# Editing an antibody Fv against a poppy SKP1 component

The target was an SKP1 component POZ domain-containing protein from Papaver atlanticum, possibly a single domain of it.

Target sequence: MSAAPAKMITLNSSDEESFVIEESIALQSKTLEHMITDKEIDENTIIYLTKYIRGNTLAKVIAYLNKHGEAEIGNEDKKIWGAQFMKFDVRTNTKLLFDMSMAAYFLNIKGLMDLKDKK

Starting Fv: VH: EVQLVESGGGLVQPGGSLRLSCAASGFTFDYSYAHWVRQAPGKGLEWVGWIDTDDGETDYADSVKGRFTISADTSKNTAYLQMNSLRAEDTAVYYCARDDFGEEYWGQGTLVTVSS VL: DIQMTQSPSSLSASVGDRVTITCRASQDIIRFLAWYQQKPGKAPKLLIYSADKLYSGVPSRFSGSGSGTDFTLTISSLQPEDFATYYCQQDFNFPDTFGQGTKVEIK

The two are predicted to dock like this:
Amino acid sequence: MSAAPAKMITLNSSDEESFVIEESIALQSKTLEHMITDKEIDENTIIYLTKYIRGNTLAKVIAYLNKHGEAEIGNEDKKIWGAQFMKFDVRTNTKLLFDMSMAAYFLNIKGLMDLKDKK
Amino acid sequence: EVQLVESGGGLVQPGGSLRLSCAASGFTFDYSYAHWVRQAPGKGLEWVGWIDTDDGETDYADSVKGRFTISADTSKNTAYLQMNSLRAEDTAVYYCARDDFGEEYWGQGTLVTVSS
Amino acid sequence: DIQMTQSPSSLSASVGDRVTITCRASQDIIRFLAWYQQKPGKAPKLLIYSADKLYSGVPSRFSGSGSGTDFTLTISSLQPEDFATYYCQQDFNFPDTFGQGTKVEIK
């Protein structure tokens, strides 16, 4: 028996690229959680991320959130994936690493901030 | 040691132009957000604008938009504030600041006076 | 633009007093609020970021609280070196705006 249809939200990056994700996935971001729970969001509502978060960065953030929203994957497996994600996809592009750092703080995504071992 | 040093301030007549520099040492600007913040004598702080020093994206306060331009030259490790069509209300100490969420550095400021 | 309103504009207090400064945003800024200290002739120094996080090297007598639109900076036991002007700043949306400042004077 399927649950009710997943509620989708649209995110718009600072350079105006659009991404559709499940609301449940977005709730891993404390910033998005605040925006969603304080507003009455429907399928026509777009959340605009007007500061810092470009589309190529947002795509990587969404990939992270989707992986960590998979209910059947244990926390240790998510940490291993996250570490490899940062090592191979993000850290080999220094600008993307910096941009991911700013996105992680702005969106308040604890797991992503933890992967950015900064002094 | 990380330092930011502003220079280029001085006295200029209304309608004139001036270019401020923010030279960085102890780090490279190639992965930084740089901000310009000003403070009129006896007044509070006012954000002027911002640049991503890698790709050149900028934004500005409405009070300076269209008149001021922020740029960066990573080969010289320096950010710039080009100020055109200066007005008396632009008189202030101008600070540059580096923002890297977890590390924040400010320069000492440079005074710009716009007066006849 | 998001307007930031500080209260009070100035205050006088004795060494050892608990001092509270408030900052109100004209719209919801979640937790994107910083507190700065500025002494005469010097650049501002970051004290608190993200509403309640203490910046490195800042004494633990400084603390921040609040979210949404109402924020507070607290100095739990005022020291002579805390004589300064304090500013709040939002960094939720451009332009990054500051409060008008609060001057703290030691009696």

The site spanned helical residues, including His34, Met35, Lys95, Phe98, Met102 and Phe106, and a loop carrying Thr50, Lys51, Tyr52 and Arg54. Binder residues are marked VH or VL and numbered sequentially along each chain; unmarked residues belong to the target.

All structures and binding effects here are model predictions, and experiments might show otherwise. A script chose the edits, making each candidate from the running best and comparing it with that design. Edits carried forward only when their candidate became the running best.

## VH Y31S + Y33V + D52W and VL F32I

In our computational screen, VH Y31S + Y33V + D52W with VL F32I was predicted to weaken binding greatly. VH Tyr31 and Tyr33 in CDR-H1 had shared Phe98, while VL Phe32 in CDR-L1 lay against Thr31 and Phe106. VH Asp52 in CDR-H2 had formed salt bridges with Arg54 and Lys95. With three rings and a charge removed, no reliable pose emerged, and no single edit could be blamed.

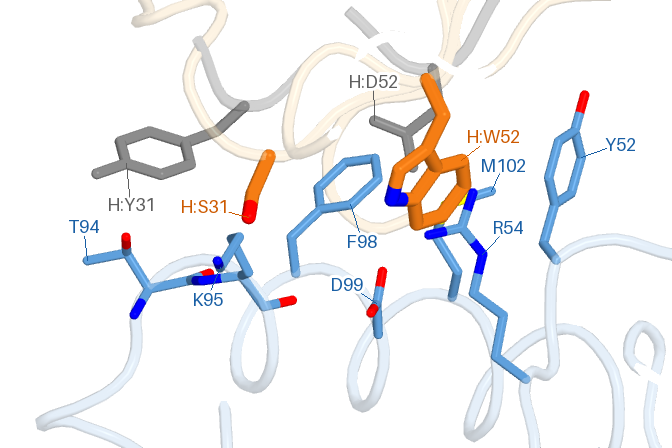
VH D52W and Y31S near target Arg54, Lys95 and Phe98, with old side chains gray, new ones orange and target residues blue. Dashes in these pictures mark polar contacts in a single prediction; the description keeps to bonds found in a majority of the models.

## VH Y31N and VL F32S

With VH Y31N and VL F32S, predicted binding went down sharply. VH Tyr31 had rested on Thr94, Lys95 and Phe98, and VL Phe32 on Thr31 and Phe106. Small polar replacements probably covered these surfaces poorly, and the complex could not be modelled confidently.

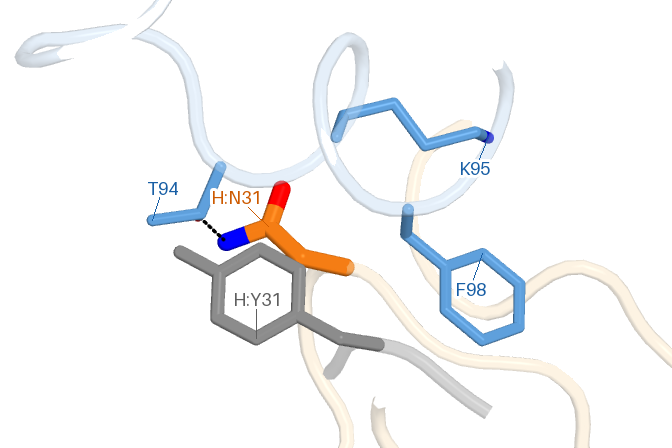
VH Y31N with target Thr94, Lys95 and Phe98.

## VH Y33G + E57R + F101W and VL F94D

The variant carrying VH Y33G + E57R + F101W and VL F94D was predicted to bind far worse. VH Tyr33 and VL Phe94 (CDR-L3) both lost rings that had touched Tyr52. VH Glu57 (CDR-H2), a partner of Arg54, became a like charge, and VH Phe101 (CDR-H3) grew beside Met102 and Tyr105. Any of these could explain why no dependable pose was found.

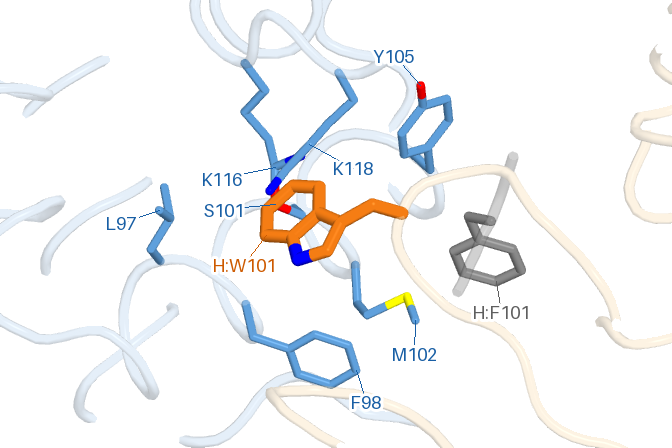
VH F101W laid onto the earlier pose, near target Phe98, Met102 and Tyr105.

## VH Y33R and VL F32Y + F92L + D96E

VH Y33R with VL F32Y + F92L + D96E seemed to hurt predicted binding badly, leaving the pose uncertain. VH Tyr33 had nestled against Tyr52, Phe98 and Met102, a largely nonpolar patch that may suit arginine poorly. The VL edits were milder but altered both rings touching Phe106 and lengthened the acid paired with Lys51.

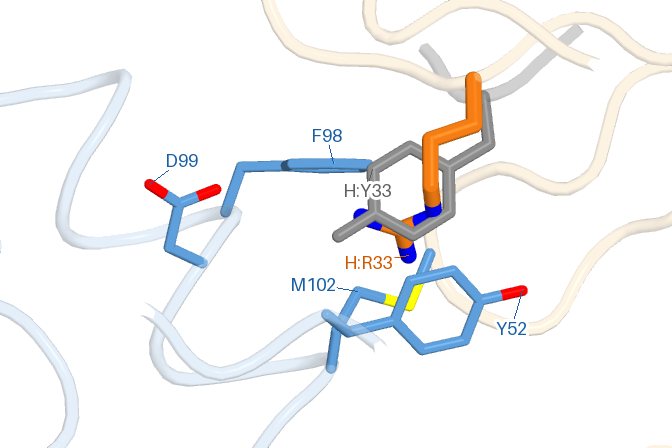
VH Y33R laid onto the earlier pose, with target Tyr52, Phe98, Asp99 and Met102.

## VH E57F + D99E and VL N93A + D96Y

VH E57F + D99E with VL N93A + D96Y was predicted to strengthen binding, and this candidate became the running best. In CDR-L3, VL Tyr96 replaced a salt bridge to Lys51 with a hydrogen bond, and VL Ala93 touched Thr50 where asparagine had hydrogen-bonded. VH Phe57 gave up the Arg54 salt bridge without finding a steady partner. VH Glu99 in CDR-H3, like the aspartate before it, only grazed the target, while VH Phe101 shifted from Tyr105 to Phe98.

Those two salt bridges were apparently dispensable in this combination, though the contacts did not reveal which edit helped.

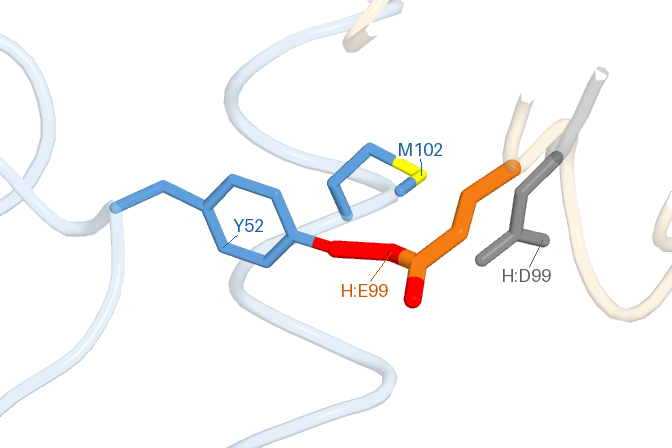
VH D99E with target Tyr52 and Met102.

## VH F57Y + E99R and VL F32V + F92S

With VH F57Y + E99R and VL F32V + F92S, computed binding fell steeply and no convincing pose remained. The VH positions had made little contact, whereas VL Phe32 and Phe92 had together covered Thr31, Met35 and Phe106. Shrinking both rings was a plausible cause, although the VH charge reversal could also have mattered.

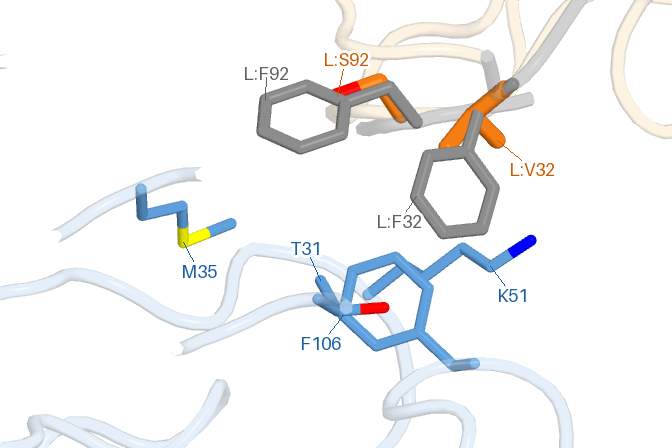
VL F92S and F32V laid onto the earlier pose, near target Thr31, Met35 and Phe106.

## VH F29Y + H35Y + D52N and VL A93L

The VH F29Y + H35Y + D52N and VL A93L variant was expected to bind much worse, and its placement was unresolved. VH Asp52 lost the charge that had paired with Lys95, which may have outweighed any relief of repulsion from target Asp99. Added bulk was another suspect: VH Phe29 had touched Thr94, VL Ala93 had touched Thr50, and VH His35 had no lasting target contact.

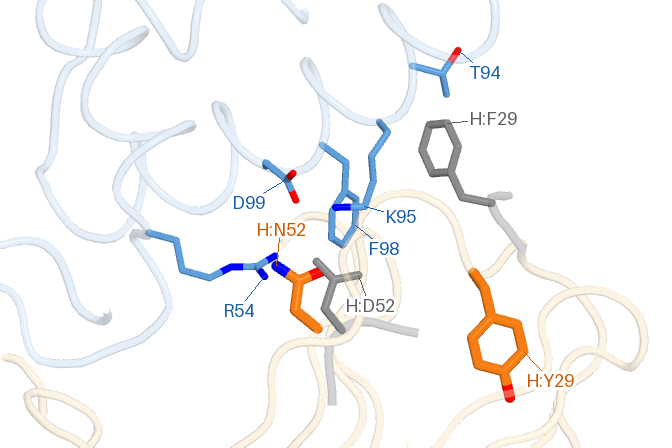
VH D52N and F29Y laid onto the earlier pose, near target Arg54, Thr94, Lys95 and Asp99.

## VH F101K

VH F101K alone appeared very damaging to predicted binding. The CDR-H3 ring had leaned on Phe98, Ser101 and Lys116, and the lysine variant gave no trustworthy pose. Lysine presumably sacrificed flat nonpolar contact while bringing a positive charge near Lys116.

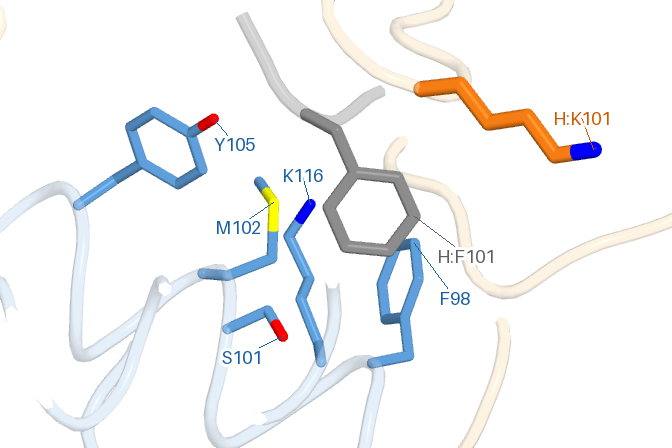
VH F101K laid onto the earlier pose, with target Phe98, Ser101 and Lys116.

## VH Y31H

Our screen predicted that VH Y31H would weaken binding severely. The tyrosine had lain against Thr94 and Lys95, and with histidine the pose became uncertain. A ring alone was evidently insufficient. Histidine, like the serine and asparagine tried here earlier, may have been too polar.

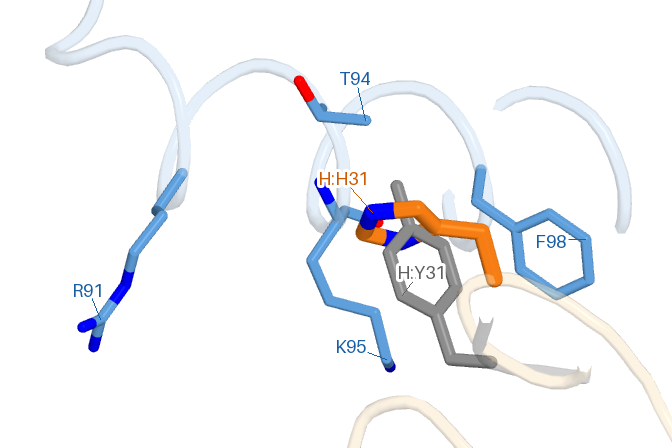
VH Y31H laid onto the earlier pose, with target Arg91, Thr94, Lys95 and Phe98.

## VH S32A

With VH S32A, predicted binding went up, making this the running best. The CDR-H1 serine had just brushed Phe98, and alanine made no steady contact. Elsewhere, VH Glu99 settled against Tyr52 and VH Phe101 moved from Phe98 back to Tyr105. The benefit was probably indirect, perhaps through how the loops sat together.

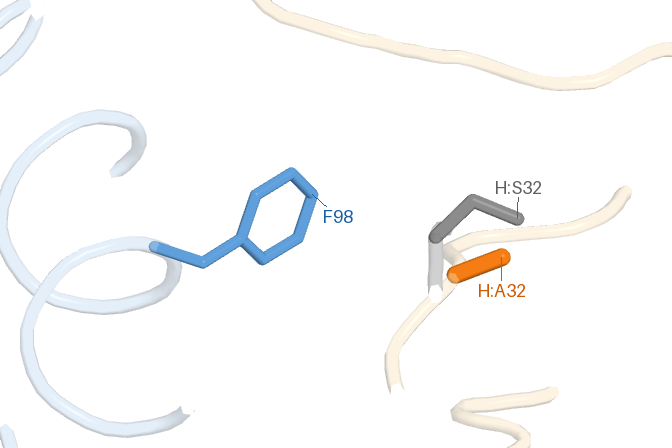
VH S32A with target Phe98.

## VH F57S + D59E

The VH F57S + D59E variant was modelled to bind far worse, with no reliable pose. In the running best, VH Phe57 now rested on Asp15 and Arg54, while its CDR-H2 neighbour VH Asp59 had no steady partner. Serine may have been too short to reach Arg54, as glutamate and phenylalanine had, but the edits were not tested separately.

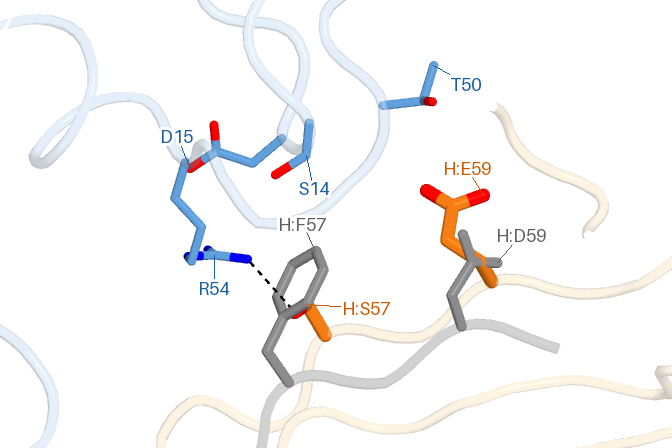
VH F57S and D59E near target Asp15, Thr50 and Arg54.

## VH D100N and VL I30L + F94K + Y96F

VH D100N with VL I30L + F94K + Y96F looked very harmful to predicted binding, and the pose could not be established. VL Phe94 and Tyr96 had both contacted Lys51; the edits put a like charge beside it and removed a hydroxyl, either potentially costly. VL Ile30 in CDR-L1 had touched His34, and VH Asp100 in CDR-H3 had only skimmed Phe98 and Met102.

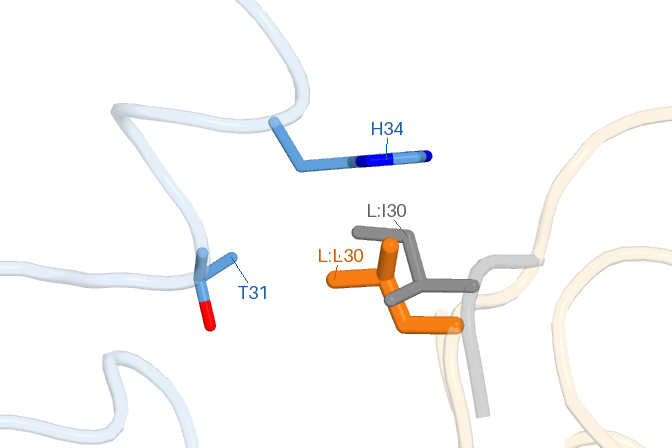
VL I30L with target Thr31 and His34.

## VH D54E

VH D54E was predicted to weaken binding greatly. The longer CDR-H2 acid still lay against Lys95, as aspartate had. VH Glu99 lost its contacts with Tyr52 and Met102, but VH Phe29 and Tyr31 gained contacts with Thr94, and VH Phe57 with Tyr52. These mixed changes did not explain so large a drop.

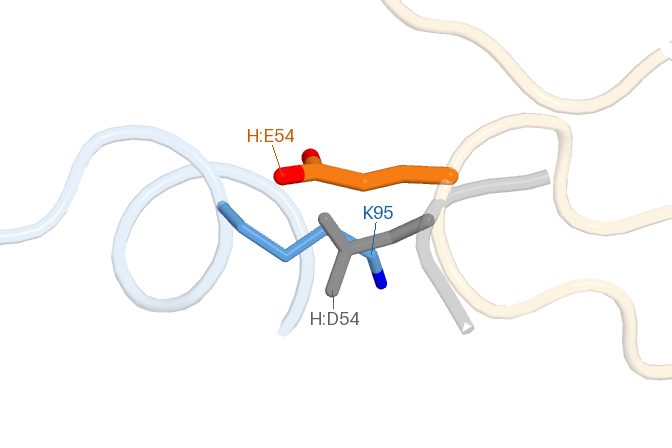
VH D54E with target Lys95.

## VH Y31I + D54Y

With VH Y31I + D54Y, predicted binding rose, and the candidate became the running best. VH Ile31 kept the tyrosine's contacts with Thr94, Lys95 and Phe98, suggesting that nonpolar surface mattered more than aromaticity. VH Tyr54 stayed against Lys95, where a ring could cover the lysine's hydrocarbon stem.

VL Phe92 gained a backbone hydrogen bond to Thr50, and VL Ala93 regained contact there. VH Glu99 again lost Tyr52, so that loss alone was unlikely to explain the previous result. Neither edit could be credited individually.

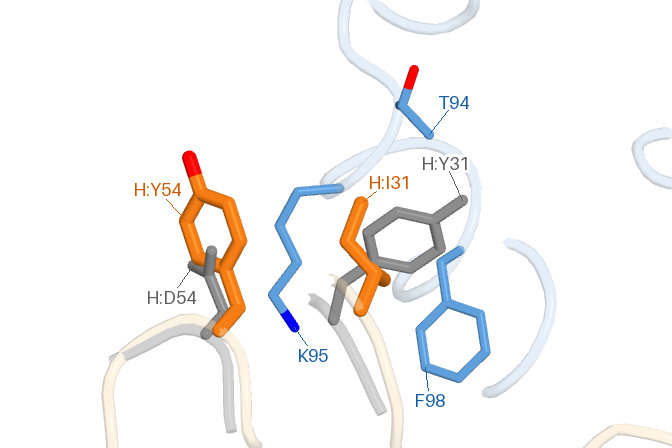
VH Y31I and D54Y with target Thr94, Lys95 and Phe98.

## The resulting design

The overall best carried VH Y31I + S32A + D54Y + E57F + D99E and VL N93A + D96Y. It was predicted to bind far better than the start, with moderate confidence in the modelled interface.

Final Fv: VH: EVQLVESGGGLVQPGGSLRLSCAASGFTFDIAYAHWVRQAPGKGLEWVGWIDTYDGFTDYADSVKGRFTISADTSKNTAYLQMNSLRAEDTAVYYCAREDFGEEYWGQGTLVTVSS VL: DIQMTQSPSSLSASVGDRVTITCRASQDIIRFLAWYQQKPGKAPKLLIYSADKLYSGVPSRFSGSGSGTDFTLTISSLQPEDFATYYCQQDFAFPYTFGQGTKVEIK

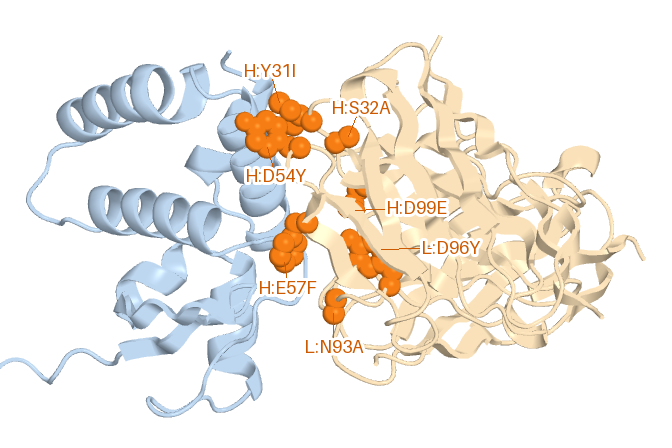
The final complex, with the target pale blue, the binder pale orange and side chains that differ from the start as orange spheres.

## What this target wants

The predictions favored nonpolar coverage of the helices: isoleucine or tyrosine at VH 31, VH Tyr33 across Tyr52, Phe98 and Met102, VH Phe101 against Tyr105 and Lys116, and VL Phe32 and Phe92 over Phe106. A small alanine suited VH 32.

Around the basic residues, the favored design mixed acids and rings. VH Asp52 and Asp55 served Arg54, with VH Asp52 also reaching Lys95, and VH Asp100 paired with Lys116. VH Tyr54 lay on Lys95, VH Phe57 on Arg54, and VL Phe94 and Tyr96 on Lys51.

The clearest things to avoid, each tested alone, were VH His31, VH Glu54 and VH Lys101. The predictions also disfavored shrinking the other contact rings, removing the VH Asp52 charge or adding positive charges, though that evidence came only from combined edits.